# Editing a minibinder against an archaeal NAC domain

The surface covered by this binder had two parts: the exposed edge and adjoining face of a β-sheet, and a nearby helix rich in leucine and methionine. Both belonged to the NAC-A/B domain of the nascent polypeptide-associated complex protein from *Sulfolobus acidocaldarius*. Every structure and outcome here was computed, and none was verified by experiment.

Target sequence: PKQMKDLERMLGLKTEQLNAVKVTIELQDKILVIDNPVVVKMLAQGQEVFSVMGSAREESKQQQK

Starting binder, 88 residues: SFVFIFIGGKNPEPAFKYLLLVAAQDREHADEIYRNAAEQFGGPRALRRRLRAAVRRLRREGPPEARRFIEENRPFFERIIDRLERED

Computed backbone of the complex, before any changes:
Amino acid sequence: PKQMKDLERMLGLKTEQLNAVKVTIELQDKILVIDNPVVVKMLAQGQEVFSVMGSAREESKQQQK
Amino acid sequence: SFVFIFIGGKNPEPAFKYLLLVAAQDREHADEIYRNAAEQFGGPRALRRRLRAAVRRLRREGPPEARRFIEENRPFFERIIDRLERED
Repeated sequence: PKQMKDLERMLGLKTEQLNAVKVTIELQDKILVIDNPVVVKMLAQGQEVFSVMGSAREESKQQQK
Repeated sequence: SFVFIFIGGKNPEPAFKYLLLVAAQDREHADEIYRNAAEQFGGPRALRRRLRAAVRRLRREGPPEARRFIEENRPFFERIIDRLERED
């Protein structure tokens, strides 16, 4: 099978896979954590767009005020 | 749970092309990938419609390599995209 980057070139996508170890998404009432994600940066129409893929788990967010 | 998240940019077209690539590269998990991505794009039917449109556009207007990629994988794309609607 072809490497992912070769297939991306075939579709005219400008992409770079990032070597991320973790992605954290902080929501208003919780935190999503994706360990060992697949993160790809894509250049599209003058914009940088990121694709994040993996298994997410929820963590509680404490707000103390 | 497994997620696919697209961050940045207002134009979702690169996401749909990328979803075609990812599914073809990881056929064993393609159903899971598409079902998880569907939530970001308005549900399984909406994603199915957008993926079909992306396939059609690449076949009509894509460069030769992209058209070949679509034709080589066309039976697979038809199956996996059709399954997004939840079977019957």

The binder's first strand paired with the target's Phe50–Ala56 strand through backbone hydrogen bonds, while its helices met target Met4, Leu7, Met10 and Leu11. Each candidate was made from the best design so far, called the working design.

## Phe69→Trp

Once Phe69→Trp was in the sequence, predicted affinity was much higher. In the binder's fourth helix, phenylalanine had rested against target Leu7 and Met10. Tryptophan kept both and reached target Leu11, while binder Ala66 settled against target Met10. The larger ring probably covered this greasy helix more fully in this setting. The candidate became the working design.

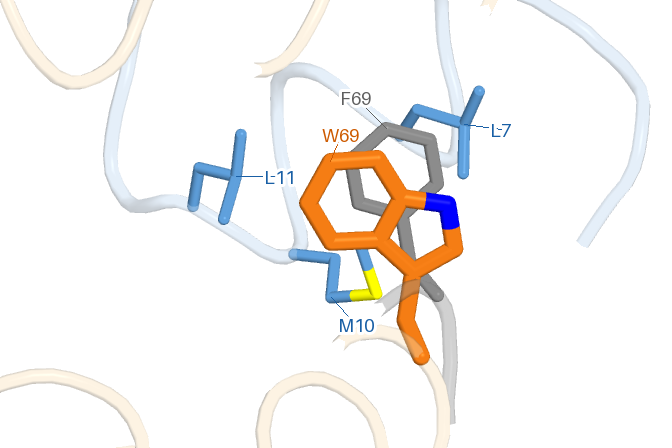
Phe69→Trp beside target Leu7, Met10 and Leu11, with the old side chain gray, the new one orange and target residues blue. Only one of the repeated predictions is pictured each time, with dashes for its possible hydrogen bonds; the text counts only contacts that most of the models share.

## Val3→Glu, Tyr18→Arg and Asn36→Ala

Together, Val3→Glu, Tyr18→Arg and Asn36→Ala strengthened predicted binding. In the binder's first helix, Tyr18 had touched target Leu13 and Met42. Arginine, a long hydrocarbon stem with a charged tip, lay against target Val40 and Met42 and hydrogen-bonded to Ser51.

Binder Glu3 kept valine's backbone bond to target Gly54 and its contact with Ala56, but lost Ile34. Binder position 36 had no steady contact either way. No edit could be credited individually, and all three were carried forward.

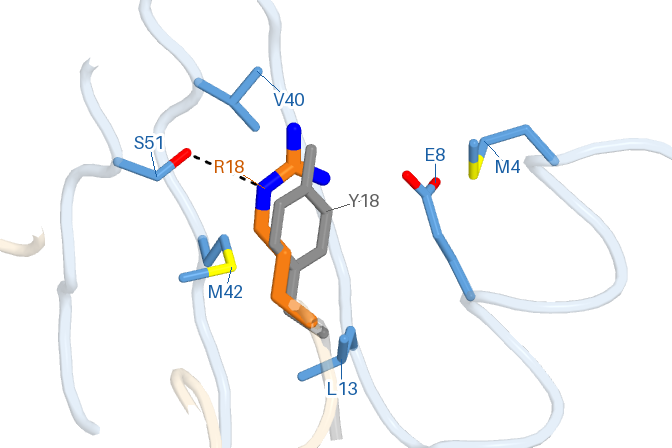
Tyr18→Arg near target Leu13, Val40, Met42 and Ser51.

## Phe6→Pro

Phe6→Pro was worth a look, because it severely impaired predicted binding. From the binder's pairing strand, phenylalanine had covered target Met42, Val49 and Ser51. With proline, the binder could not be placed reliably. Proline removes the aromatic ring, lacks a backbone NH and fits poorly within a strand, so both packing and pairing may have suffered. The edit was dropped.

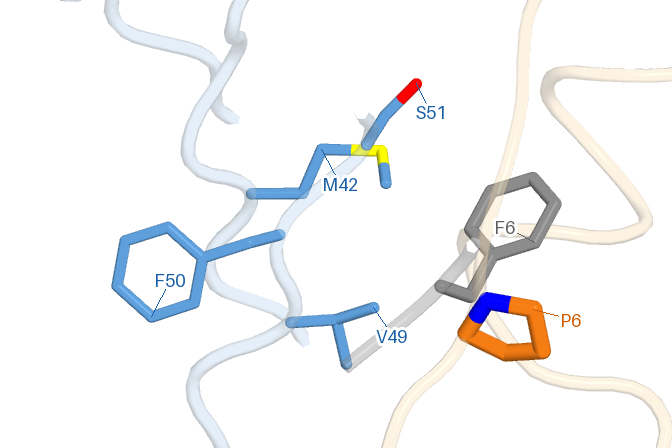
Phe6→Pro beside target Met42, Val49, Phe50 and Ser51.

## Lys17→Tyr, Arg18→Tyr and Trp69→Tyr

The helix edits Lys17→Tyr, Arg18→Tyr and Trp69→Tyr greatly weakened modelled binding. Binder Tyr17 still touched target Leu13 but lost lysine's contact with target Leu11, including a hydrogen bond to its backbone. Binder Tyr18 touched target Ser51 without arginine's hydrogen bond. Binder Tyr69 met target Leu7 and Met10, as tryptophan did in the working design.

Lost hydrogen bonds may have contributed, but the edits could not be judged separately. None was kept.

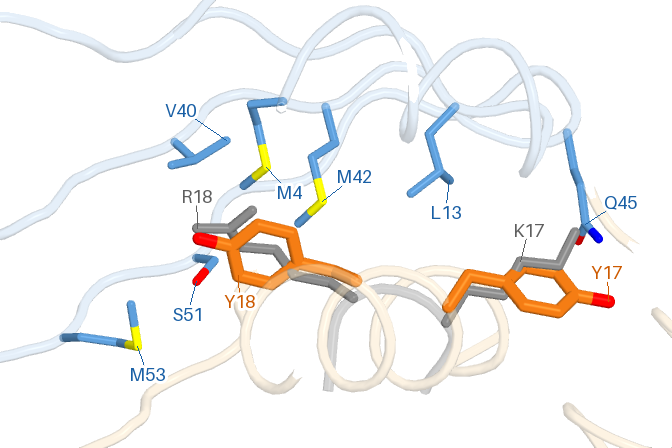
Lys17→Tyr and Arg18→Tyr near target Leu13, Val40, Met42 and Ser51.

## Ala23→Leu

Against the target, the Ala23→Leu form was predicted to perform about on a par with the working design. Neither side chain at this first-helix position made steady target contact, so the added bulk presumably had nothing there to cover. Some contacts shifted elsewhere, and alanine stayed.

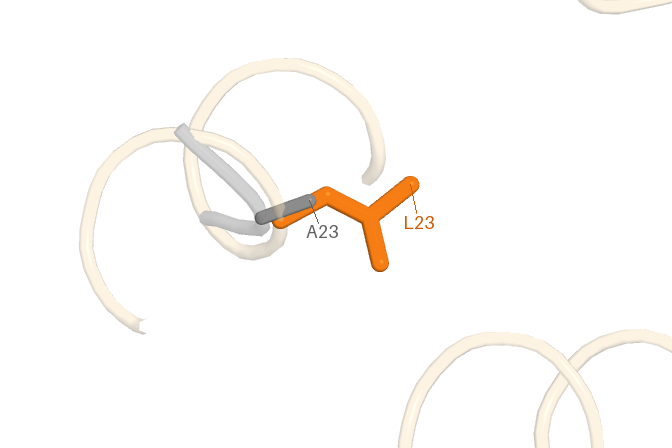
Ala23→Leu, with no target residue close enough to draw.

## Phe6→Gly and Arg18→Tyr

Modelling suggested that, upon Phe6→Gly and Arg18→Tyr, the binder lost much of its affinity. No dependable bound arrangement emerged. Both original residues had met the target sheet around Met42 and Ser51. Glycine leaves no side chain to cover that patch and makes a strand more flexible, so it was the likelier cause, though it was not tested alone. Both edits were discarded.

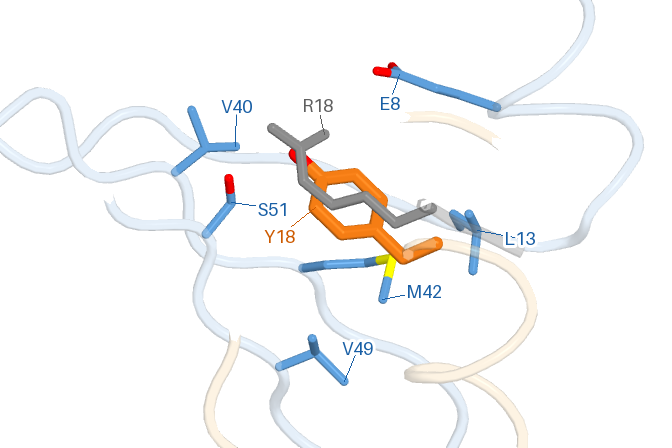
Arg18→Tyr near target Val40, Met42, Val49 and Ser51.

## Phe6→Pro and Glu65→Asp

With Phe6→Pro and Glu65→Asp in the sequence, expected affinity was far lower. Binder Glu65, in the fourth helix, had formed a salt bridge with target Lys2 and touched Met10. The new complex was too uncertain to show whether the shorter aspartate could do likewise. Proline alone had already caused a similar collapse, so this rejected candidate said little about aspartate.

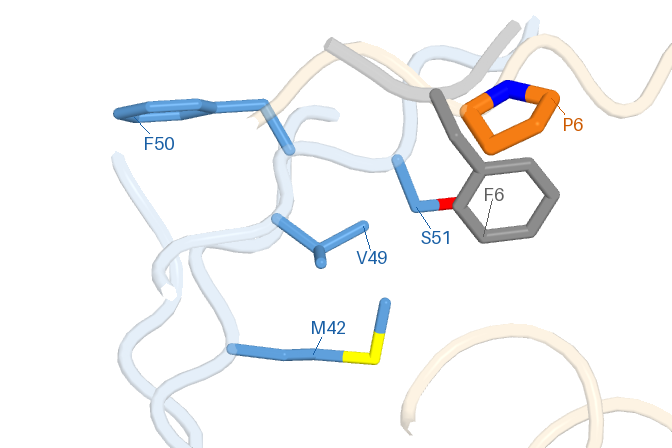
Phe6→Pro with target Met42, Val49, Phe50 and Ser51.

## Phe2→Tyr, Leu58→Trp and Ala66→Tyr

Phe2→Tyr, Leu58→Trp and Ala66→Tyr sharply weakened computed binding and left the binder's placement unresolved. Binder Phe2 had lain over target Met53 and Gly54, while binder Leu58 and Ala66 had met the target helix at Leu11 and Met10, respectively. Each edit enlarged a side chain already in contact, which made crowding a plausible explanation. The working design stood.

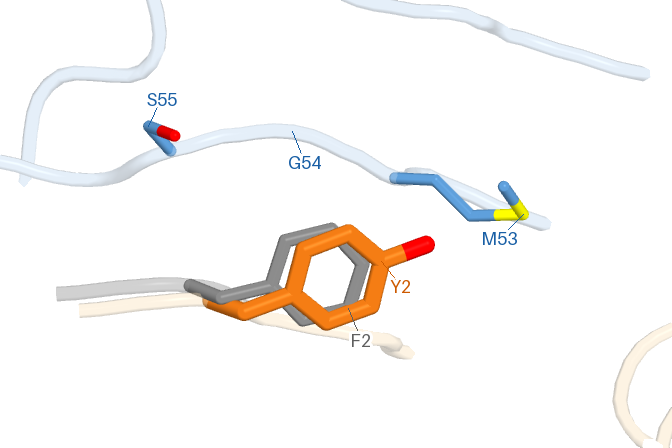
Phe2→Tyr beside target Met53, Gly54 and Ser55.

## Glu65→Gly

Glu65→Gly, tried on its own, impaired predicted binding. Glycine gave up the salt bridge to target Lys2 and only grazed Met10, while binder Leu58 lost touch with target Leu11. Besides removing contacts, glycine may have loosened the binder's fourth helix, since it is a poor helix former. Glutamate was retained.

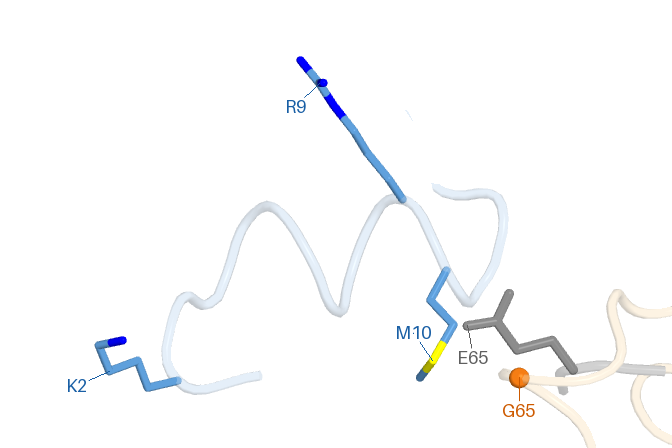
Glu65→Gly near target Lys2, Arg9 and Met10.

## Ser1→Asn

At the binder's N-terminus, Ser1→Asn left predicted binding essentially as it was. Asparagine preserved the backbone pairing with target Ala56 and added a hydrogen bond to that residue's backbone. At a strand's end, such a bond may do little more than replace one to water. The edit was not adopted.

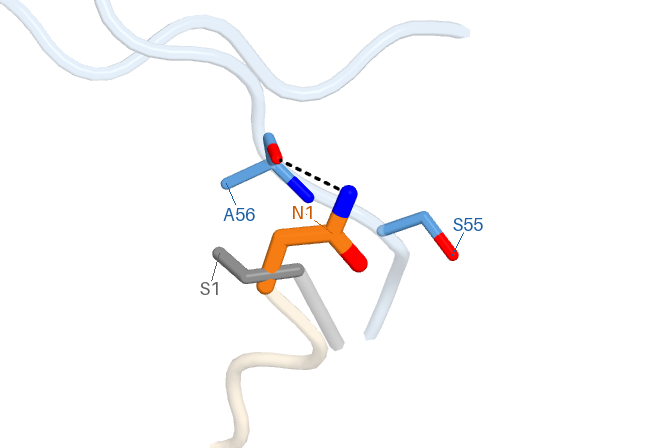
Ser1→Asn beside target Ser55 and Ala56.

## Arg18→Tyr and Trp69→Phe

The form carrying Arg18→Tyr and Trp69→Phe was predicted to bind about as well as the working design. Binder Tyr18 kept target Met42 but lost Val40 and Ser51, and binder Phe69 kept target Leu7 but lost Met10.

Both edits restored starting residues, and the contacts did not explain the tie. Given tryptophan's earlier gain, its value apparently depended on the rest of the sequence. The working design kept Arg18 and Trp69.

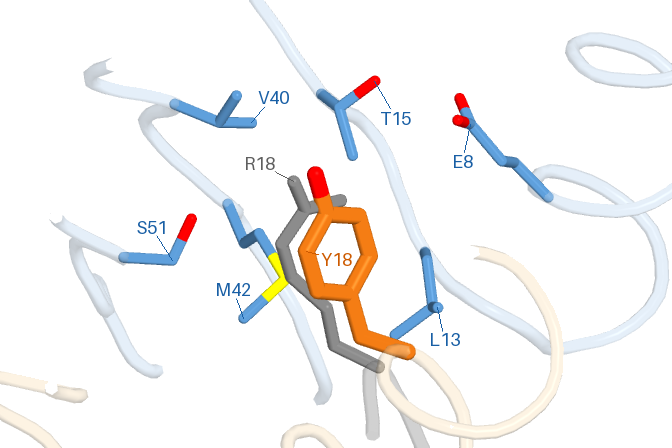
Arg18→Tyr near target Glu8, Leu13, Val40, Met42 and Ser51.

## Phe6→Pro and Arg18→Leu

Modelling indicated that, with Phe6→Pro and Arg18→Leu, affinity fell steeply, and no trustworthy complex emerged. Leucine's side chain could not supply arginine's hydrogen bond to target Ser51, but proline in the pairing strand was probably enough to account for the result. Neither edit was carried forward.

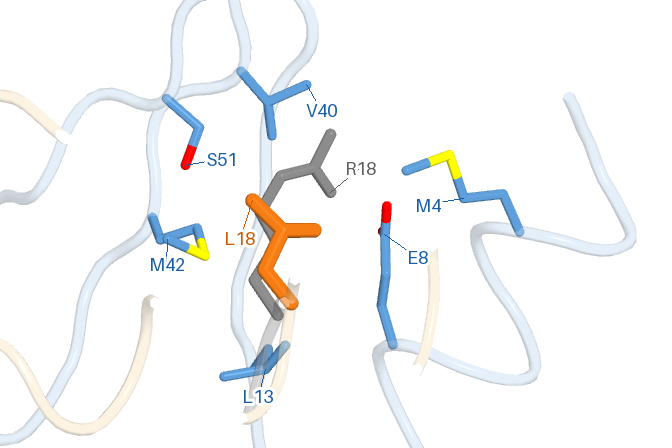
Arg18→Leu near target Glu8, Val40, Met42 and Ser51.

## Gly9→Leu and Asn11→Leu

Once Gly9→Leu and Asn11→Leu were in place, predicted affinity was higher. Both sat in the loop after the binder's pairing strand. Binder Leu9 traded glycine's backbone bond to target Glu48 for contact with target Val49, while binder Leu11 kept asparagine's backbone hydrogen bond to target Gln47.

Nearby, binder Lys10 and Pro14 gained packing against target Gln47 and Gln45, respectively, although binder Arg18 lost its bond to target Ser51. Fuller coverage of this end of the sheet may have outweighed the lost bonds. The edits entered the working design as a pair.

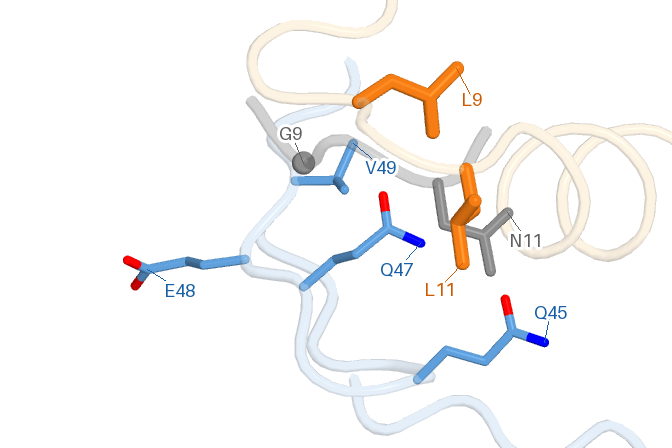
Gly9→Leu and Asn11→Leu beside target Gln45, Gln47, Glu48 and Val49.

## Ile5→Val and Ile33→Val

Ile5→Val and Ile33→Val greatly weakened expected binding. Binder Val5 kept the backbone bond to target Val52 and also nestled against it, but Val33, in the binder's second helix, scarcely reached target Met53, which isoleucine had contacted. The binder's loop also lost contacts with target Val49 and Gln47. Each edit removed just one carbon, so the large effect may have reflected a shift in how the binder sat. Both isoleucines stayed.

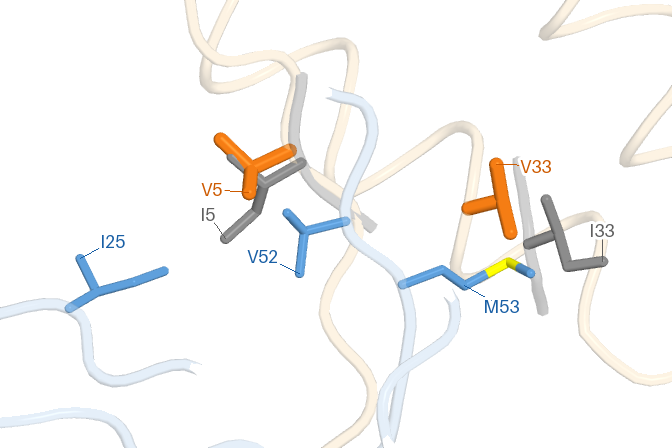
Ile5→Val and Ile33→Val near target Ile25, Val52 and Met53.

## Ile7→Val and Leu9→Met

Ile7→Val with Leu9→Met merited a look, because the pair impaired modelled binding. The direct contacts survived: binder position 7 still paired with target Phe50, and position 9 still touched target Val49. Farther away, binder Ile33 lost target Met53 and binder Trp69 lost target Leu11, which suggested subtle repositioning without establishing a cause. The candidate was set aside.

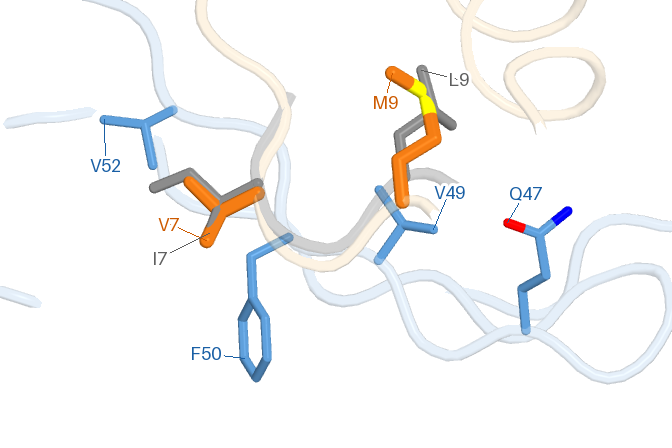
Ile7→Val and Leu9→Met beside target Gln47, Val49, Phe50 and Val52.

## The resulting design

The best design overall carried Val3→Glu, Gly9→Leu, Asn11→Leu, Tyr18→Arg, Asn36→Ala and Phe69→Trp. It was predicted to bind far better than the starting binder, and its interface was modelled with confidence.

Final sequence: SFEFIFIGLKLPEPAFKRLLLVAAQDREHADEIYRAAAEQFGGPRALRRRLRAAVRRLRREGPPEARRWIEENRPFFERIIDRLERED

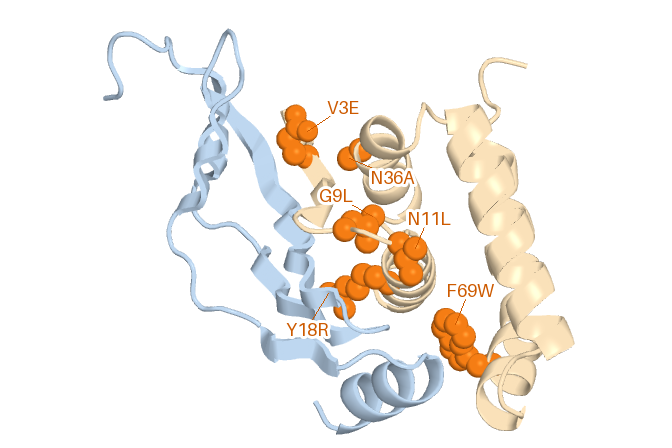
The whole final complex, with the target pale blue, the binder pale orange and side chains that differ from the start as orange spheres.

## What this target wants from a binder

The predictions favored a regular strand at binder positions 1–7, paired with the target's sheet edge, with Phe6 covering target Met42, Val49 and Ser51. They also favored leucines at binder positions 9 and 11 and isoleucines at 5, 7 and 33, though these were only tested in combinations. Binder position 18 suited a long side chain over target Met42. Arginine there ended up forming a salt bridge with target Glu8, but tyrosine was tolerated in one setting.

Against the target helix, the models favored hydrophobic cover from binder Leu21, Leu58, Ala66 and an aromatic residue at 69, where tryptophan's advantage depended on context. Binder position 65 did better with glutamate than with glycine.

The changes to avoid, as predicted, were proline or glycine at binder position 6, shortening the isoleucines, and enlarging several interface residues at once. Extra bulk away from the target and an added hydrogen bond at the strand's tip brought no clear predicted gain.